# Reading a minibinder's interface, one trial at a time

The target is a reverse transcriptase RNase H-like domain-containing protein from Austropuccinia psidii MF-1: MQSFVGFASYYRNHIKDFAHITSSLYKLCSKDVVFLITKERRDAYERIKNELTNAPVLILPDFELPFKLYIDAACSKGLRDALHQRQIVDGEPREGVICYISRKLKDSEARYGATETECLCLVWALEKLHYYLEGAVFEVYTHCTALKSLLNMKTTNRHMLRWKIAIQEYRGNMNIIYK

The starting design is a 77-residue minibinder: NFFRKFFKEAKKLRQGIKDDPEETLIQELELAQEFLKEIKKENDDDDDDFDDDDEEIDEEIAVQHMRSFLKQALKLL

The predicted pose of the binder on its target:
């Protein structure tokens, strides 16, 4: 009951906020060079600016270039991943963030070992970021030295087998790097 | 596919050299409104068969891009 209602409210609130922000910015820019003359327009601009303060600064993906995926299943009890890309901006190489994803561990997942949790983090990132990573060349950066060996081990448990199957789609274009 | 269109058009707008920041901002806001309209259209269409088409971006990630796009557009003012 609560999760279903919460889900619907979450979508409507985000869509409403974006429509409000976009319309308000359009009104501020639609007429003249006297932008921010009135206190009311200045206050509206500052409110919108404050609503976007916590928004990350992301670069737009270039699907012709390789990606960098940073995975981290940290002791803060969650999965945290960042997708990056190195692009040429104004003649200079520059690395920027395409997006961030995160989630909490489920109770069953909290019982996994550190290496197993890092593997879950990779699998989840590949699923969430499929839009970017399918058919792409990319590197995976991990703090877990054992991740490569875990992926090569014979496995007898069912969730690890599922994870290895999910990863198989990407093995030709994915390179795991310890950092 | 509308996310690929958004990324492509947004890149064009930002790669261009523009001396008129108000006109550039209006163009970016129009693109953002078009993008939002497409998101609303997809949500209204599906009663439960929102497909997991491999070419569709996750909605949480789409929201993240939209917020970042608007934040950067605001800097033109």
């Amino acid at each position: 009951m609560q999760s279903f209602v919460g889900f619907a409210s979450y979508y409507r609130n985000h869509i409403k906020d974006f429509a409000h922000i976009t319309s308000s910015l359009y009104k501020l820019c639609s007429k003249d060079v006297v932008f921010l003359i009135t206190k009311e327009r200045r206050d509206a601009y500052e409110r919108i600016k404050n609503e976007l303060t916590n928004a990350p600064v992301l670069i737009l993906p270039d699907f012709e270039l390789p990606f960098k995926l940073y995975i981290d299943a940290a002791c803060s009890k969650g999965l945290r991943d960042a997708l990056h890309q190195r692009q040429i901006v104004d003649g200079e190489p520059r690395e920027g963030v395409i997006c961030y994803i995160s989630r909490k561990l489920k109770d069953s997942e909290a019982r996994y070992g550190a290496t197993e949790t890092e593997c879950l983090c990779l699998v989840w990132a590949l699923e969430k970021l499929h839009y970017y990573l399918e058919g792409a060349v990319f590197e995976v950066y991990t703090h877990c030295t054992a991740l490569k060996s875990l992926l090569n081990m014979k496995t007898t448990n069912r969730h690890m087998l599922r994870w290895k199957i999910a990863i198989q789609e990407y093995r030709g274009n994915m390179n795991i790097i310890y950092k | 596919n509308f996310f690929r269109k958004f990324f492509k058009e947004a890149k064009k707008l930002r790669q261009g050299i523009k001396d008129d920041p108000e006109e550039t901002l209006i163009q970016e806001l129009e693109l953002a409104q078009e993008f939002l309209k497409e998101i609303k259209k997809e949500n209204d269409d599906d009663d439960d068969d929102f497909d997991d088409d491999d070419e569709e971006i996750d909605e949480e990630i789409a929201v993240q891009h939209m917020r970042s796009f608007l934040k950067q557009a605001l800097k033109l003012l």

The binder meets the target with three helices. Helix 1 lies over target L60, P61 and F63, while helix 2 runs past target I15, F18, Y26 and C29. Helix 3 reaches from target K128 and Y132, across the strand around Y100, to the loop around A55 and the helix before it.

Every structure and outcome here is computed, and none is measured in an experiment. Each trial is compared with the parent sequence, the best design so far.

## 1. K11→R and R67→E

In which direction do K11→R and R67→E push predicted binding? Sharply downward, so the parent sequence stays.

In helix 1, K11 forms a salt bridge with target D62 and a hydrogen bond to the backbone of P61. In helix 3, R67 bonds to the backbone of target E51 and rests on A55. The variant cannot be placed reliably on the target. Reversing the charge at 67 is the likelier cause, since glutamate cannot donate arginine's hydrogen bond, but neither mutation is tested alone.

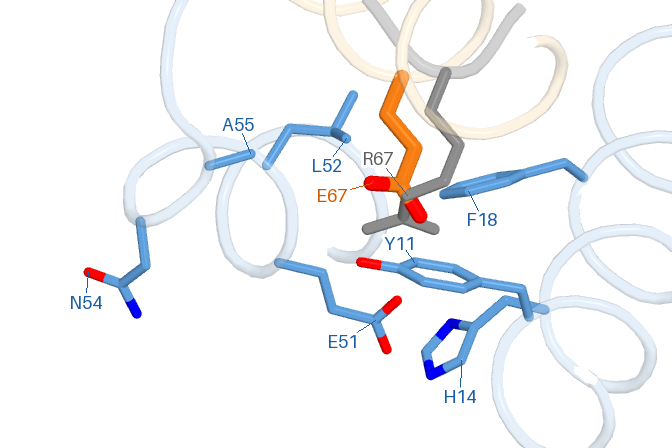
Binder R67→E near target E51, L52 and A55, with the old side chain gray, the new one orange and target residues blue. Each close-up shows one of several predicted models, with close polar atoms joined by dashes; a bond that most other predictions lack is treated as absent in the text.

## 2. L74→R

Would you say L74→R makes this a weaker binder? Yes, far weaker in the prediction, and it is dropped.

Near the end of helix 3, L74 nestles against target L25, Y45 and K49. With arginine, no dependable arrangement emerges. A positive charge plausibly suits neither the nonpolar surface nor the neighboring lysine.

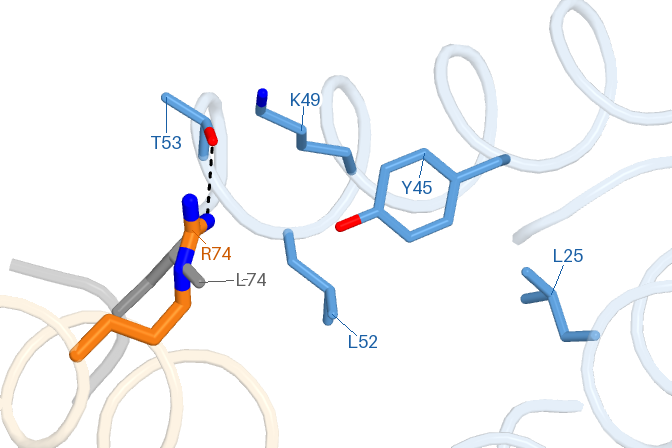
Binder L74→R beside target L25, Y45 and K49.

## 3. E55→F

Does E55→F weaken or strengthen predicted binding? Neither; it is about steady, and the parent sequence stands.

E55, in helix 3, only grazes target Y131, and phenylalanine finds no lasting partner. Some contacts rearrange elsewhere, with binder I57 trading target Y131 and Y132 for K128. An aromatic ring presumably adds little when it has nothing to lie against.

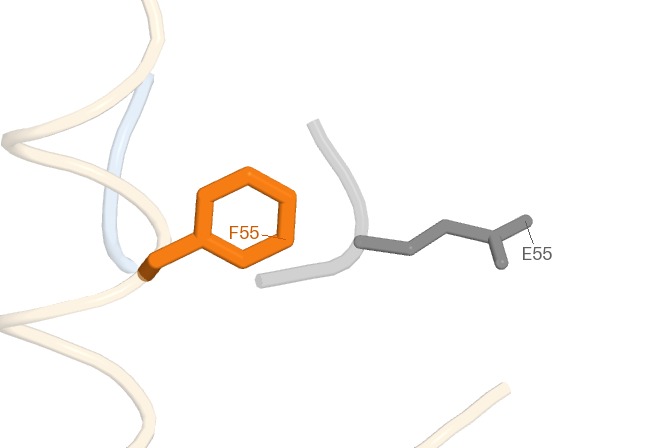
Binder E55→F, with the old binder laid onto the new pose and no target residue close enough to draw.

## 4. F7→K and K40→W

Which way do F7→K and K40→W move computed binding? A long way down, and neither is kept.

Binder F7, in helix 1, sits on the hydrophobic patch of target L60, P61 and F63. K40, in helix 2, touches target I15. The variant's placement is uncertain. Putting a charge on that patch looks costly, although the bulky tryptophan could also contribute.

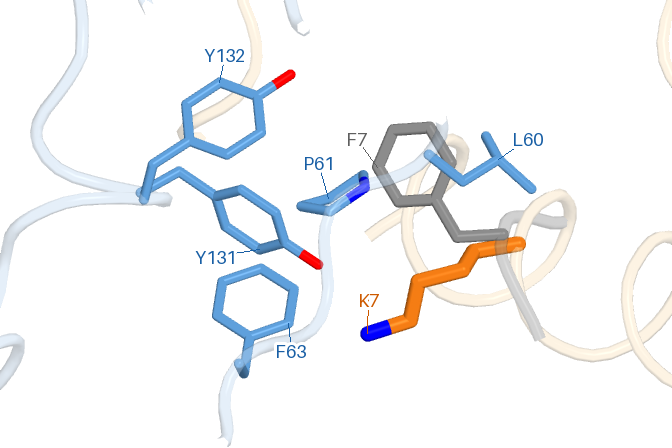
Binder F7→K near target L60, P61, F63 and Y132.

## 5. F7→R

Might F7→R, on its own, make a weaker binder? Yes, it is predicted to be much weaker, so phenylalanine stays.

Again there is no trustworthy model of the complex, and this time position 7 alone is responsible. The inference is that target L60, P61 and F63 prefer a ring to a flexible, charged chain.

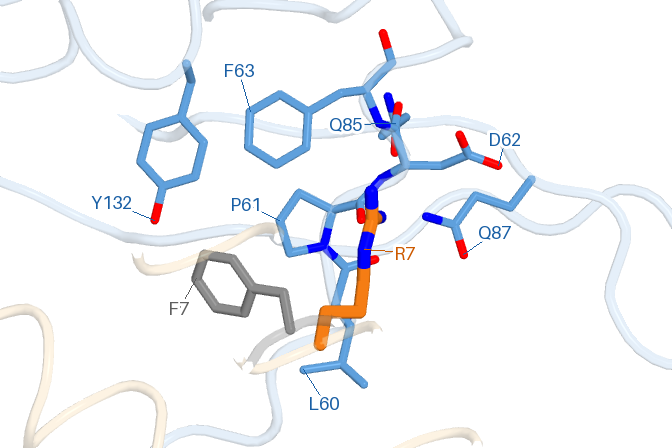
Binder F7→R, laid onto the earlier design's pose, near target L60, P61, D62 and F63.

## 6. A62→V and V63→A

Do A62→V and V63→A loosen or tighten modelled binding? They tighten it, and both enter the parent sequence.

These are neighbors in helix 3. Position 62 makes no persistent target contact before or after, while the smaller residue at 63 keeps target F18 and leaves H14. The binder shifts: its F7 reaches target Y132, R14 reaches target L60, and R4 lets go of target Y131. This repositioning may explain the gain, but we cannot credit either mutation separately.

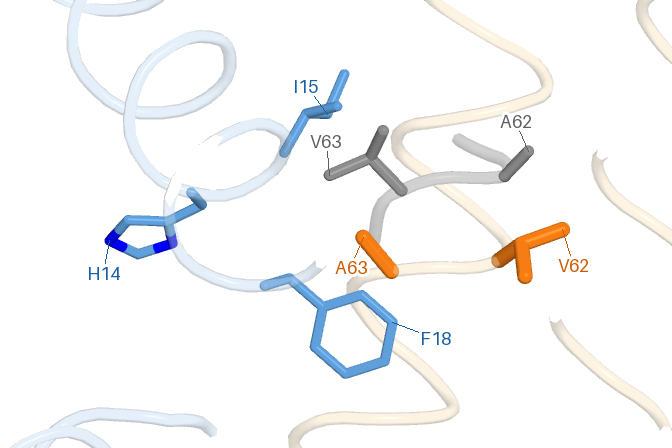
Binder V63→A and A62→V near target H14, I15 and F18.

## 7. A10→V and I61→F

Where do A10→V and I61→F send predicted binding? Steeply downward, and both are discarded.

Position 10, in helix 1, touches target L60 either way. I61, in helix 3, fits against target C99, I101 and Y132, and phenylalanine keeps these while adding K128 and L129. The contacts do not explain so large a loss. Crowding is possible, but notice that touching more residues need not improve a design.

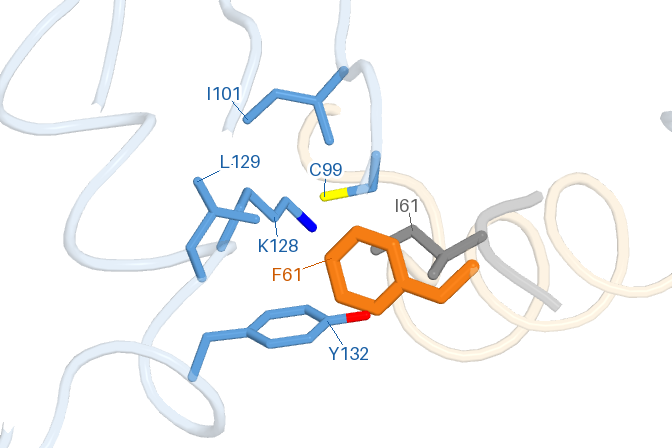
Binder I61→F among target C99, I101, K128, L129 and Y132.

## 8. L29→P and Q64→E

Can you tell me whether L29→P and Q64→E make a weaker binder? They do, by a wide computed margin, and the parent sequence is unchanged.

In helix 2, L29 leans on target T22, L25 and Y26. In helix 3, Q64 touches target Y11 and Y100 and hydrogen-bonds to the Y100 backbone. The variant finds no convincing placement. Either mutation could be responsible: proline tends to break helices, and glutamate swaps a neutral hydrogen-bond donor for a charge.

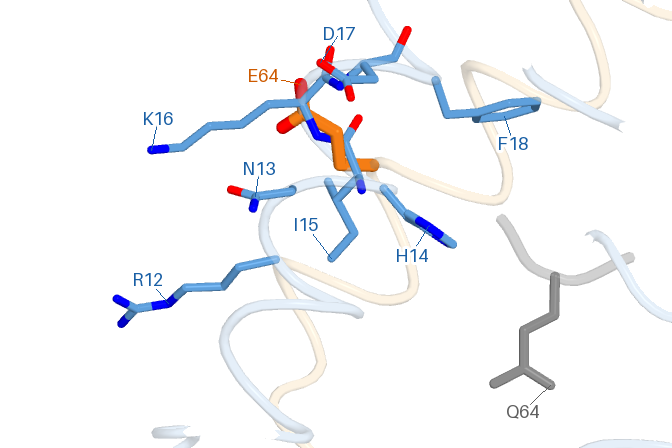
Binder Q64→E, laid onto the earlier design's pose, with target residues R12 through F18.

## 9. K71→I and K75→R

Do K71→I and K75→R weaken or strengthen expected binding? They weaken it greatly and are left behind.

Both sit late in helix 3. K71 hydrogen-bonds to the backbone of target T53 and A55, whereas isoleucine simply rests on L52. K75 only brushes target K49, while arginine bonds to K49 and T53. The binder also shifts, and its E22 loses target C29 and Y45. The new bonds at 75 apparently cannot make up for what is lost.

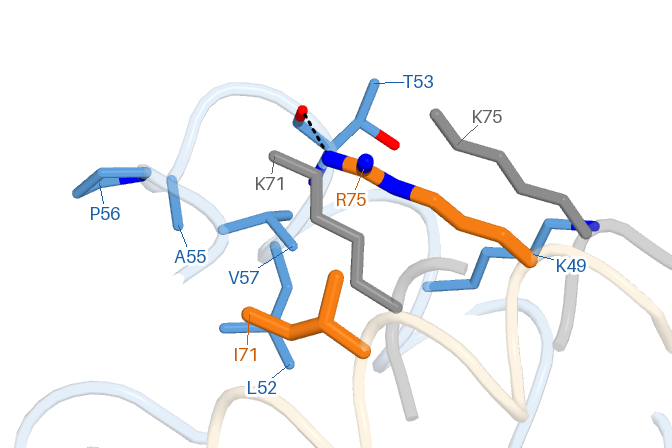
Binder K71→I and K75→R near target K49, L52, T53 and A55.

## 10. E22→A and K71→E

In which direction do E22→A and K71→E take modelled binding? Far downward, so neither carries forward.

E22, in helix 2, has a salt bridge to target R41, a hydrogen bond to Y45 and contact with C29, all lost with alanine. Glutamate at 71 touches target L52 but gives up the backbone bonds, and the binder moves. Both replacements for K71 lack a side-chain donor, which suggests that donation matters here, though each comes with another mutation.

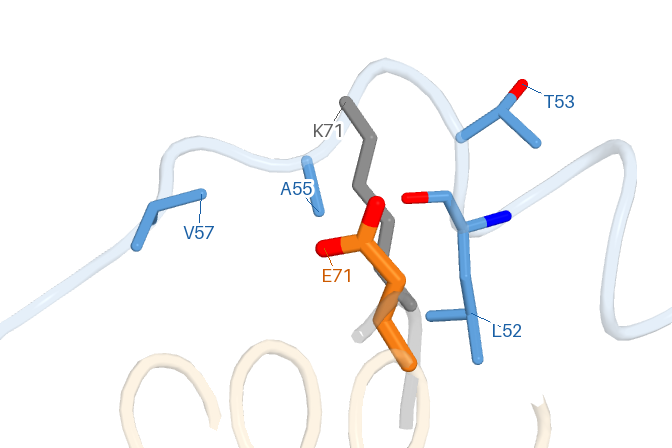
Binder K71→E near target L52, T53, A55 and V57.

## 11. E22→L and Q64→H

Would you expect a weaker binder from E22→L and Q64→H? Yes, the prediction is far weaker, and we keep the parent sequence.

The modelled complex is too uncertain to read. Leucine cannot reproduce E22's polar links to target R41 and Y45, and histidine may lack glutamine's geometry for bonding to the target's Y100 backbone. The two effects cannot be separated.

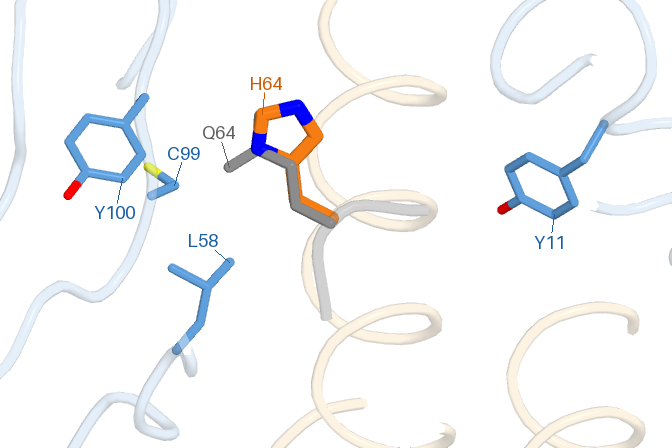
Binder Q64→H near target Y11, L58, C99 and Y100.

## 12. A10→E

Does A10→E weaken or strengthen computed binding? It strengthens it, and E10 joins the parent sequence.

Glutamate touches target L60, as alanine does, and forms no salt bridge with the target. Elsewhere, binder A32 and L36 gain target F18, while binder I61 loses target Y132 and H65 loses its packing against target L60 and I98. These contacts offer no clear reason for the improvement.

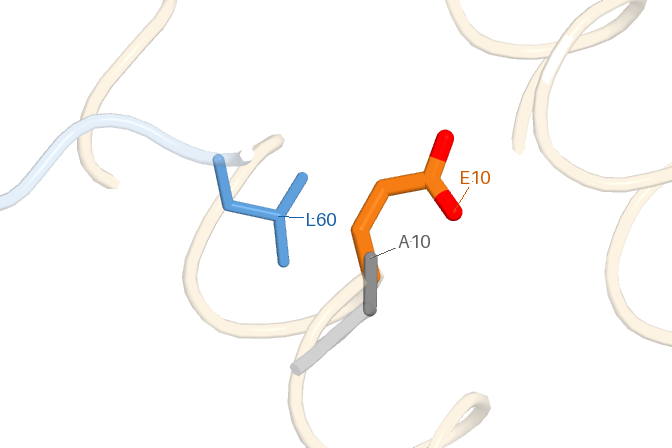
Binder A10→E beside target L60.

## 13. F7→Y and D53→E

Which way do F7→Y and D53→E push predicted binding? Upward, and both are carried forward.

Tyrosine preserves the ring's contacts with target L60, P61, F63 and Y132, and adds a hydrogen bond to Y132. In helix 3, D53 scarcely reaches target R103 and K128. Glutamate, one methylene longer, forms salt bridges with both, and also lies against target W124 and hydrogen-bonds to it. Each mutation keeps its basic chemistry while extending its reach, so either or both could account for the gain.

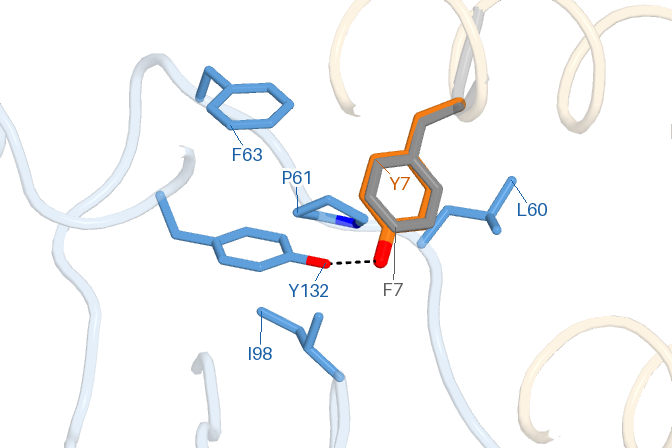
Binder F7→Y, with the old binder laid onto the new pose, near target L60, P61, F63 and Y132.

## 14. F3→V

Do you suppose F3→V makes a weaker binder? Yes, weaker as modelled, so F3 remains.

Early in helix 1, F3 lies against target Y131 and Y132. Valine touches the same pair, but a small branched side chain probably covers the tyrosines less well than a ring does.

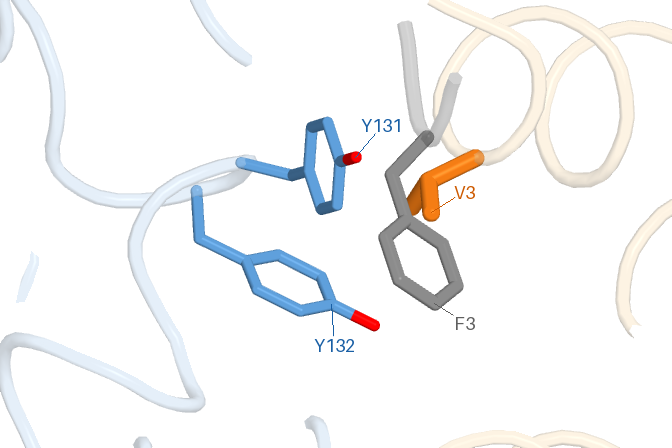
Binder F3→V beside target Y131 and Y132.

## 15. F3→V and I39→M

Does F3→V together with I39→M weaken or strengthen predicted binding? It weakens it severely, and the pair is set aside.

Valine again touches target Y131 and Y132, while position 39, in helix 2, has no regular target partner as either residue. Yet the binder shifts and its E53 loses target W124. Because the drop exceeds that of F3→V alone, methionine seems to add an indirect cost, perhaps through the packing of the binder's own helices.

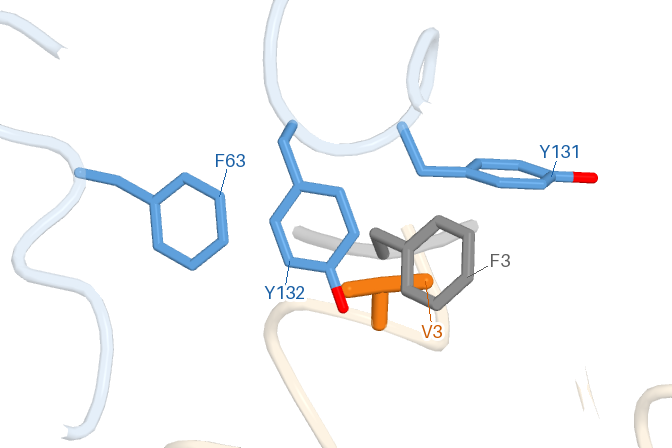
Binder F3→V near target F63, Y131 and Y132.

## 16. L29→F and L74→F

Where do L29→F and L74→F move expected binding? Downward, so both leucines stay.

In this parent sequence, L29 no longer holds a steady contact, and phenylalanine there reaches the target's F7, A8 and Y11. At 74, the ring exchanges target I48 for L52. The binder shifts, which suggests that accommodating one or both rings costs more than the new contacts return.

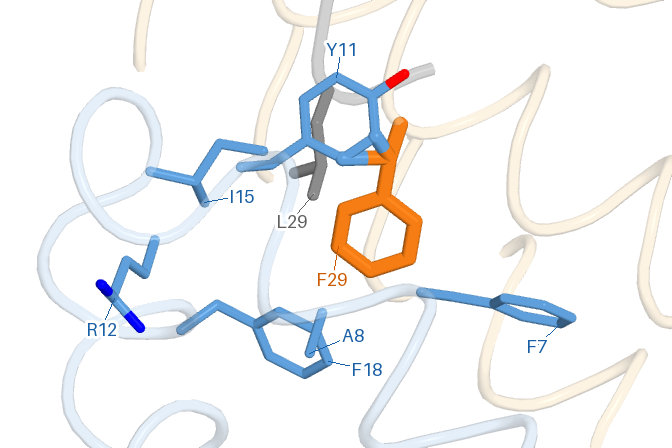
Binder L29→F near target F7, A8 and Y11.

## What this target wants

The best design overall carries F7→Y, A10→E, D53→E, A62→V and V63→A: NFFRKFYKEEKKLRQGIKDDPEETLIQELELAQEFLKEIKKENDDDDDDFDDEDEEIDEEIVAQHMRSFLKQALKLL

It is predicted to bind far better than the starting design, and its interface is modelled with confidence.

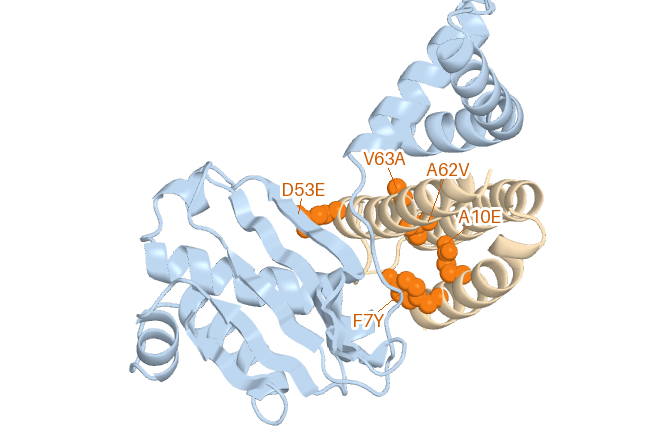
The whole final complex, with the target pale blue, the binder pale orange and side chains that differ from the start as orange spheres.

The predictions favor an interface carried by helices 1 and 3, with helix 2 ending up without steady target contacts. In helix 1, they favor aromatic rings: F3 against target Y131 and Y132, and Y7 on the patch of target L60, P61 and F63. They also favor E10, for unclear reasons, and in helix 3, V62 and A63 as a pair.

Along helix 3, the preferred chemistry follows the target's surface. Acidic E53 reaches target R103 and K128, and D54 also pairs with K128. Aliphatic I57 and I61 cover target I101. Then Q64, H65, S68 and K71 hydrogen-bond to the target's backbone, and nonpolar L74 meets target I48.

The predictions argue most directly against arginine at binder positions 7 and 74 and valine at 3. Paired mutations suggest, less certainly, avoiding replacement of Q64 or K71, charge reversal at 67, extra bulk at 61, methionine at 39 and proline within helix 2.